# Designing a minibinder against a VOC family protein

Our target is a VOC family protein from unclassified Methanomassiliicoccales, or possibly one domain of it.

Target sequence: MDKVRAFDIPVDDMERAKNFYRSVFGWKIIPVPGSGGDFHAANTAPVDENGEVMIPGAINGGFYKRGTHGLEGTFLEIEVESVDECLKRVVSEGGEIIRPKNPILDIAFFSVVRDSEGNVLGLWENIEG

Starting binder: MVRVVREHIEVSRKLIRALRLLYRKGGKDDALKAEIDNLFDEFGILSRGVKKEAKEAKDPKDKAELENAAFNIPIIRNEIGPLLDL

The two are predicted to dock like this:
């Protein structure tokens, strides 16, 4: 069973969004240096030194500027065993490949799809090092 | 590989490695913090460079490589974010 790994929330006003999520949910929201303020980490659970979430069922995410790379909505990143095999199933079940399989450094393969309902999803496959 | 893309990858890997080490130390290593600050500066410069060269590229292979690298920037930031919470 493939798990949800992360979330990505679009924002129009980063300070307003930070205030909302800190006040309503107590999230730790941290600007990622070098982003010009356009991306903030949304940390809901601690990770170990390898970046693995330490609380079962919890996930971390980020706030991105709405419209970045044409992305407009909240989307999930799903961890899969194989992006190649998952993409075959996505197409076969009425989805669409938006961005083909692509390496992220030496740590993962990533892809972007649209599901049968029109929602954007990210697919993440860990690279065994 | 386009030079700015290669450099961006190299700095990104160094940055994540250094952040993991500082995280393991509970944030208690001033020399490592200073190195991480420098790596973040380089990451920012190279990230802007990747985006700029992607817009300006004329060769289709270079443009595709640069656009892919630009798309990867927020994905890399998602890996960095949890390590900033000490």
């Amino acid at each position: 069973m493939d798990k949800v790994r992360a979330f990505d929330i679009p924002v129009d006003d980063m300070e307003r969004a930070k205030n909302f999520y800190r006040s309503v949910f107590g999230w730790k929201i941290i600007p990622v240096p070098g982003s010009g303020g356009d991306f903030h980490a949304a940390n809901t659970a601690p990770v170990d030194e390898n970046g693995e979430v330490m609380i079962p069922g919890a996930i971390n995410g980020g706030f991105y500027k709405r419209g970045t790379h044409g992305l407009e909505g909240t989307f999930l990143e799903i961890e899969v065993e194989s992006v190649d095999e998952c993409l075959k199933r996505v197409v076969s079940e009425g989805g669409e490949i938006i961005r083909p399989k692509n390496p992220i450094l030496d740590i993962a393969f990533f892809s972007v799809v649209r599901d049968s309902e029109g929602n954007v999803l990210g697919l993440w496959e860990n690279i065994e090092g | 590989m386009v030079r700015v893309v290669r450099e961006h990858i190299e700095v990104s890997r160094k940055l994540i490695r250094a952040l993991r080490l500082l995280y393991r130390k509970g944030g208690k290593d001033d020399a490592l913090k200073a190195e991480i600050d420098n790596l973040f500066d380089e990451f920012g410069i190279l990230s802007r460079g990747v985006k700029k060269e992607a817009k300006e590229a004329k060769d289709p292979k270079d443009k595709a490589e640069l656009e892919n690298a630009a798309f990867n920037i927020p994905i890399i930031r998602n890996e960095i974010g949890p390590l900033l919470d000490l």

Every structure and outcome here comes from computation, so we are comparing predictions and no affinity has been measured.

1. We begin with F71L in the binder's third helix, which, on this prediction, would make binding no different. F71 rests against the target's H69, R99, F110 and V112, while leucine keeps only R99. The binder's N68 and N72 gain hydrogen bonds to R99, which may compensate. The starting design remains our baseline, the best so far.

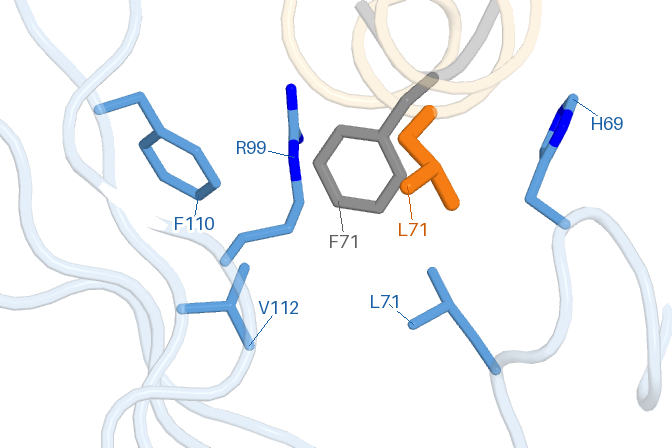
F71L beside target H69, R99, F110 and V112, with the old side chain gray, the new one orange and target residues blue. Here and below, any dashes link polar atoms that lie close in one sampled model; the text counts only contacts that most of the models share.

2. Carrying R20K, N68S and N72Q, the binder is predicted to be impaired in binding. Position 20 only grazes the target with either side chain. Both asparagines, however, hydrogen-bond to target N102, and neither the shorter serine nor the longer glutamine does, though Q72 still bonds to the target's P103 backbone. Losing the bonds to N102 is a plausible cause, but the mutations are not tested separately. We keep the baseline.

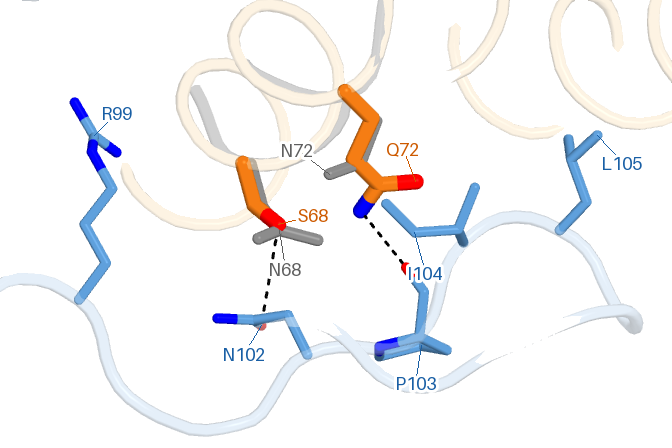
N72Q and N68S with target N102, P103 and I104.

3. Once I9Q, I76Y and G81S go in, the modelled binder holds the target more loosely. Q9 and Y76 still touch target L105, and the tyrosine adds I104. G81's backbone hydrogen bond to target N43 disappears, as do the bonds from binder A70 to target H69 and from binder R77 to target G34. The larger side chains may shift how helix 3 sits, though we cannot blame any single one. All are set aside.

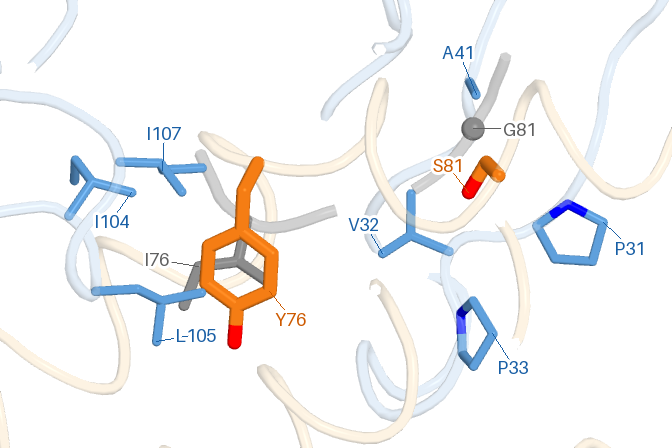
I76Y and G81S with target V32, A41, I104 and L105.

4. The binder with R13K, Y23R and E79Y is a stronger predicted hit than the baseline. In helix 1, K13 stays against target L105 and D106 without arginine's salt bridge, and R23 keeps the hydrogen bond to the target's V47 backbone but loses tyrosine's packing. In helix 3, Y79 trades a salt bridge with target R5 for a hydrogen bond to the N50 backbone, while still lying against I107 and W124. An aromatic ring plausibly suits those hydrophobic neighbours better than a carboxylate, but the credit belongs to the group. All three mutations enter the baseline.

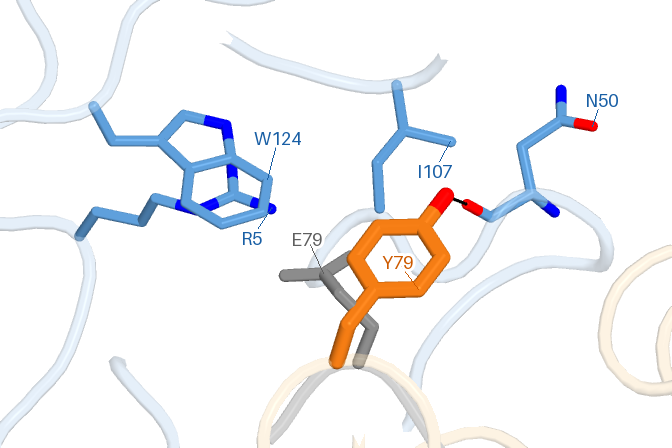
E79Y with target R5, N50, I107 and W124.

5. Against that baseline, R77H is predicted to leave us a better binder. Histidine keeps arginine's contacts with target V32, S35 and F39 but gives up a hydrogen bond to the G34 backbone. Elsewhere, binder R23 gains a bond to the target's D48 backbone, and Y79 loses its bond to N50. A largely uncharged side chain may be easier to bury against valine and phenylalanine. We carry H77 forward.

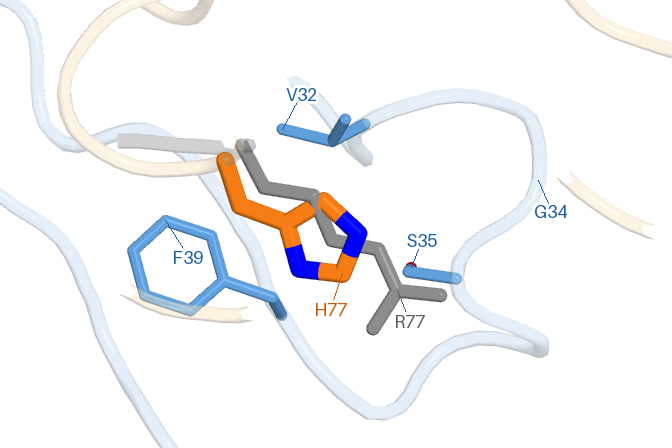
R77H with target V32, G34, S35 and F39.

6. With P82R in place, predicted binding stays level. Proline sits against the target's loop residues V47 and N60, whereas arginine hydrogen-bonds to the backbones of target R5 and G51. That brings it near R5's own positive charge, and binder I75 loses contact with target W124. The gains and costs may cancel, and P82 stays.

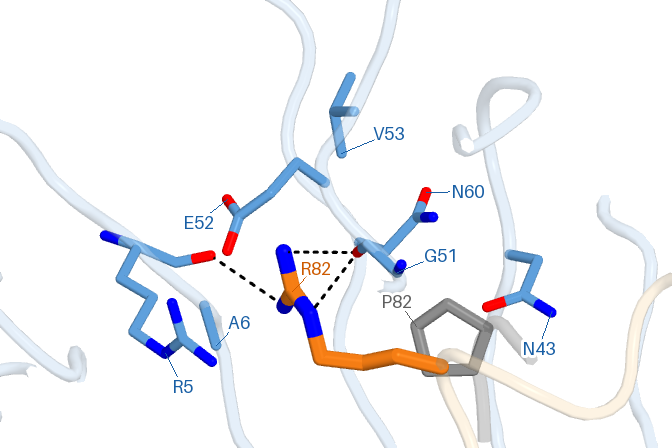
P82R with target R5, G51 and N60.

7. N78E, on this prediction, would leave binding much the same. In the baseline, N78 hydrogen-bonds to target D8 and the F7 backbone, and touches F39 and G61. Glutamate retains F39 and forms a salt bridge with target R5, but lies close to the target's acidic D8 and E77. Among such mixed charges, repulsion probably offsets attraction. We keep N78.

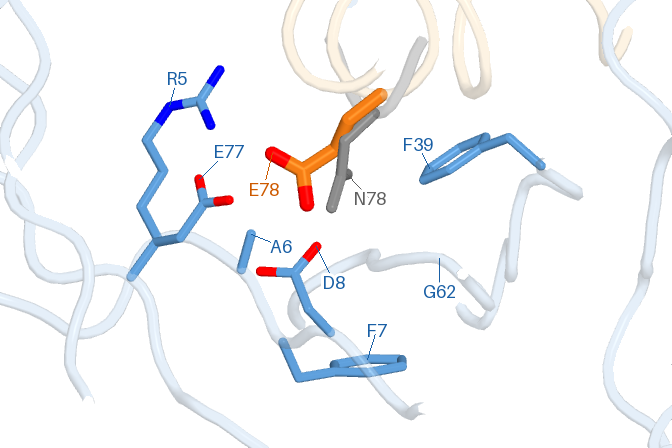
N78E with target R5, F7, D8, F39 and E77.

8. Carrying F40I in helix 2, the binder is unchanged in predicted binding. Both side chains rest against target P33, and small gains and losses appear elsewhere in the interface. This loop proline seems content with either an aromatic or an aliphatic partner. The baseline retains F40.

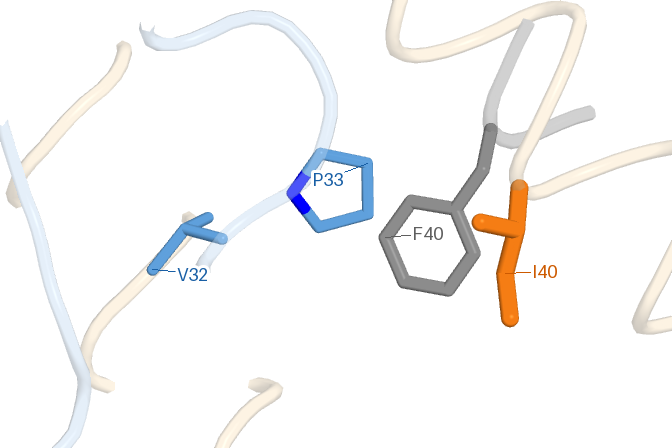
F40I with target V32 and P33.

9. Once Y79L is introduced, the binder is expected to bind more loosely. Tyrosine spans target I107 and W124, but leucine reaches only W124, and binder P82 loses touch with target N60. A regained salt bridge between binder K13 and target D106 does not rescue it. Since this mutation comes alone, we can infer that the site wants more than hydrophobicity, perhaps a broad, flat ring. Y79 stays.

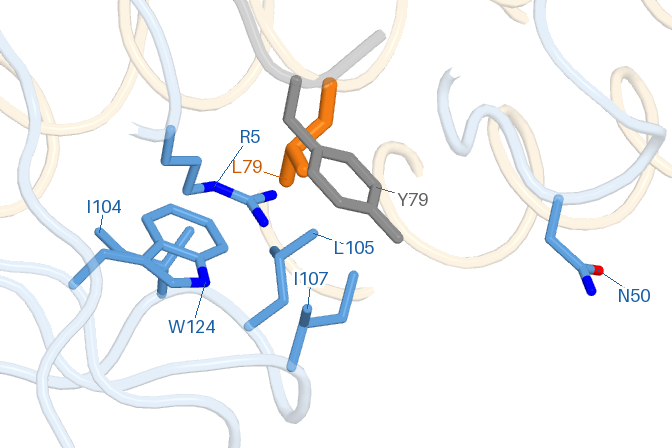
Y79L with target N50, I107 and W124.

10. The binder with S12D is a comparable hit to the baseline in the model. Aspartate touches target L105 just as serine does, while neighbouring binder K13 trades its L105 contact for a salt bridge with target D106. Position 12 seems to tolerate a charge without profiting from it, and we keep serine.

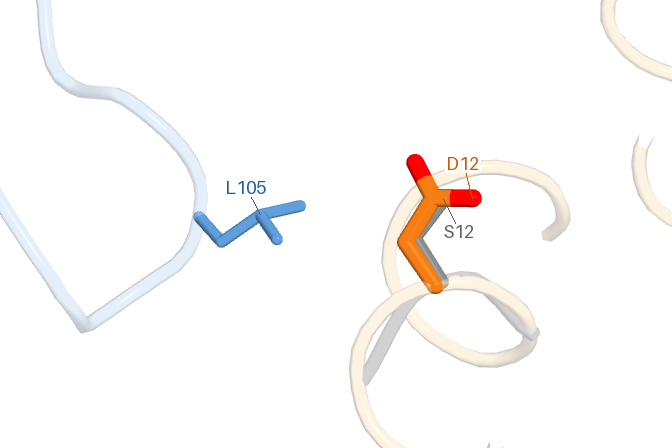
S12D with target L105.

11. Against the baseline, I9M, A70L and F71L together are predicted to leave binding unchanged. M9 takes over isoleucine's contact with target L105, and L70 leans against target H69 in place of a backbone hydrogen bond. As in step 1, binder L71 gives up target F110 and V112, while N68 and N72 gain bonds to target R99. The same compensation may be at work. None of these is kept.

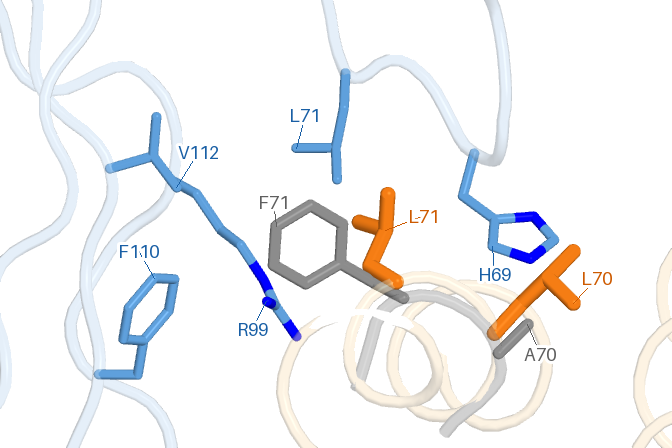
F71L and A70L with target H69, R99, F110 and V112.

12. With F40I, F43V and G81L in place, computed binding holds steady. The smaller residues in helix 2 draw back from target P33. Meanwhile L81 loses the backbone bond to target N43 but settles against I30, V32, P33 and A41, a hydrophobic patch that should suit leucine. So there is room here, and neither added bulk at 81 nor the lost bond is likely to explain step 3 alone. The baseline stands.

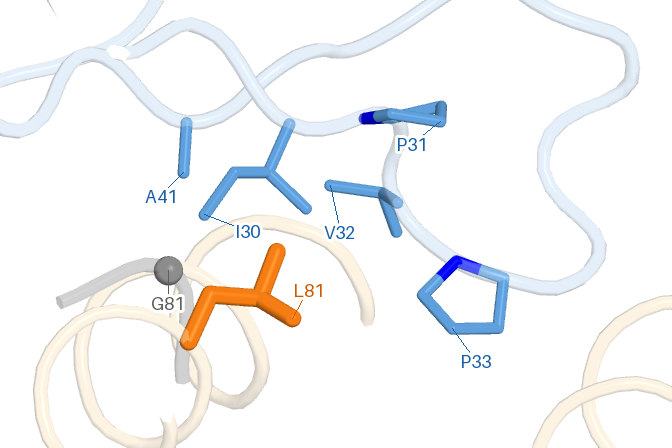
G81L with target I30, V32, P33 and A41.

13. On this prediction, L84K would make no real difference to binding. Leucine lies against target I30 and V32, while lysine finds no lasting partner. We might expect a penalty, but this contact near the end of helix 3 may be peripheral, or a new bond from binder R20 to the target's E49 backbone may help offset it. We retain L84.

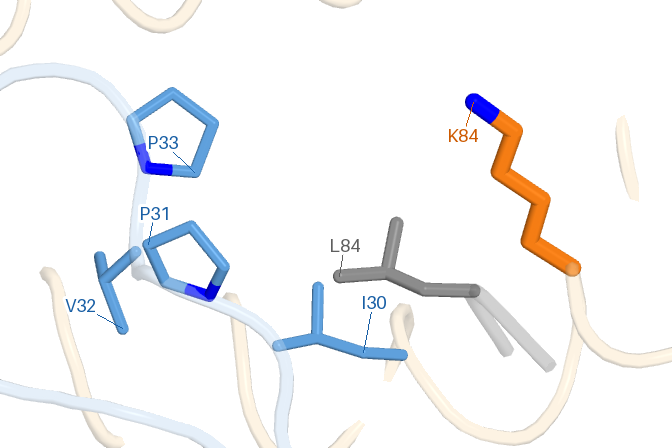
L84K with target I30 and V32.

14. Carrying R20Y, G44T and Y79L, the binder is impaired in predicted binding. Y20 and T44 make closer contact with target N50 and G34, respectively. L79 now touches both I107 and W124, but binder I75 loses W124, and G81 and P82 lose target N43 and N60. Y79L is the likeliest cause, given step 9, and evidently just reaching I107 is no guarantee. We discard the set.

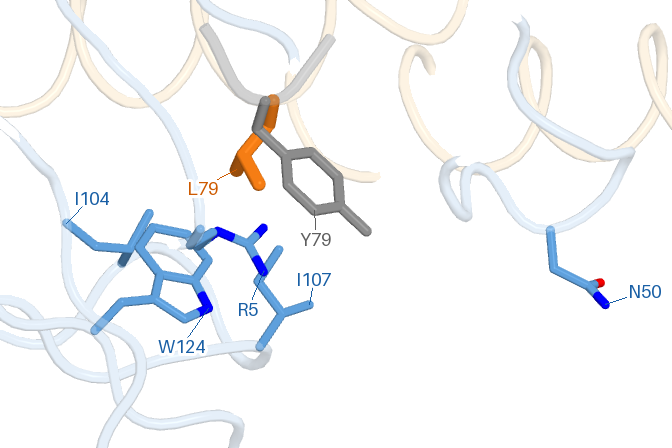
Y79L with target N50, I107 and W124.

15. Once N78S is introduced, the binder is expected to bind as before. Serine still touches target F39 but drops the hydrogen bonds to F7 and D8. Together with step 7, this suggests that those bonds add little overall, perhaps because they only replace bonds to water. N78 remains.

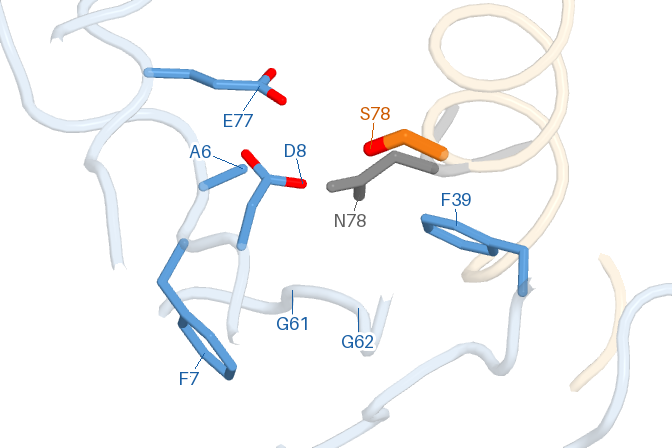
N78S with target F7, D8 and F39.

16. The binder with K13H is a comparable predicted hit to the baseline. Histidine keeps the contacts with target L105 and D106 and adds a hydrogen bond to D106. The extra bond brings no clear benefit, possibly because this loop is exposed to solvent. We stay with K13.

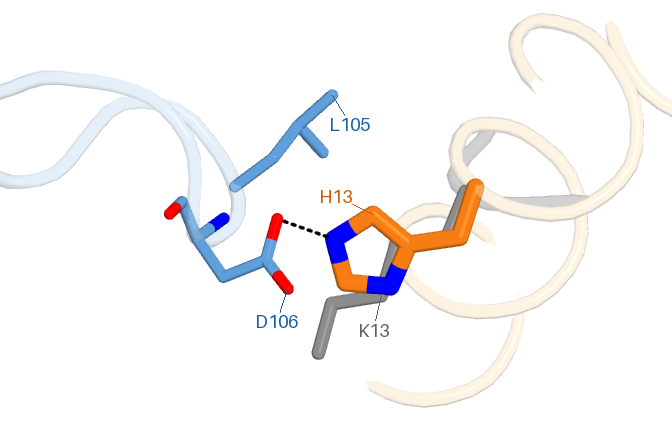
K13H with target L105 and D106.

17. Against the baseline, H77M is predicted to give a better binder. Methionine touches the same target residues, V32, S35 and F39, so the contacts alone do not explain the gain. A flexible, nonpolar chain may fit this surface more snugly, in keeping with the trend from arginine to histidine. M77 joins the baseline.

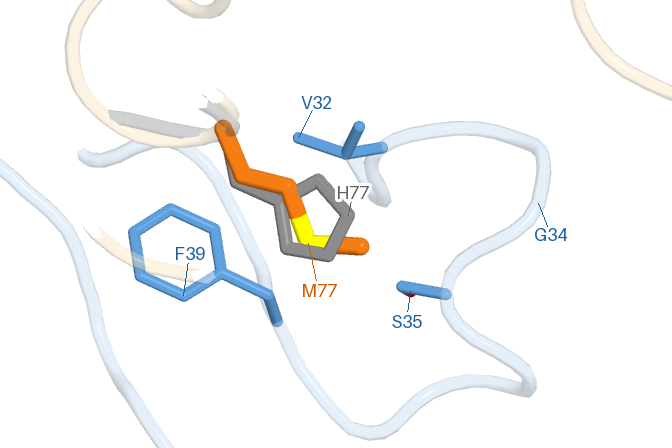
H77M with target V32, S35 and F39.

That makes the design from step 17 our best. It differs from the start by R13K, Y23R, R77M and E79Y, is predicted to bind far better, and has a confidently modelled interface.

Final binder: MVRVVREHIEVSKKLIRALRLLRRKGGKDDALKAEIDNLFDEFGILSRGVKKEAKEAKDPKDKAELENAAFNIPIIMNYIGPLLDL

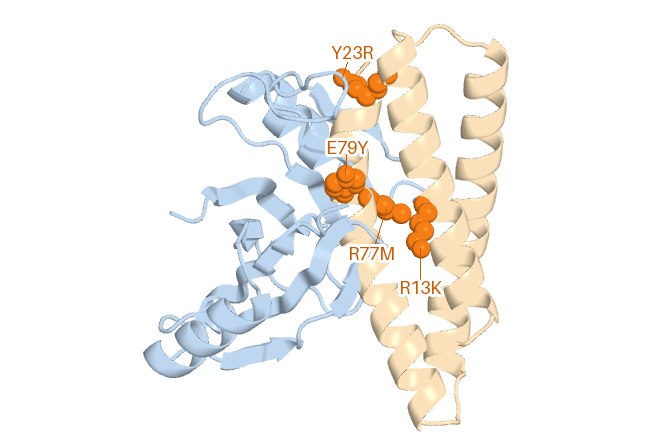
The final complex, with the target pale blue, the binder pale orange and the side chains that differ from the start as orange spheres.

So what does this target want? The predictions favor an interface carried by the binder's third helix, with methionine at 77 against target V32 and F39, and tyrosine at 79 against target I107 and W124. Binder I75, never mutated here, supplies further hydrophobic contact with target I104, F110 and W124. The predictions also support keeping N68 and N72 beside target N102, and I9 and I76 against target L105, although that evidence comes from grouped mutations.

Positions 12, 13, 40, 71, 78, 82 and 84 each accept the substitutions tried alone with little predicted change, and extra hydrogen bonds or salt bridges do not reliably help. What the predictions advise against is arginine at 77, leucine at 79, and the combinations tried in steps 2 and 3. Above all, they favor a nonpolar side chain at 77 and an aromatic one at 79.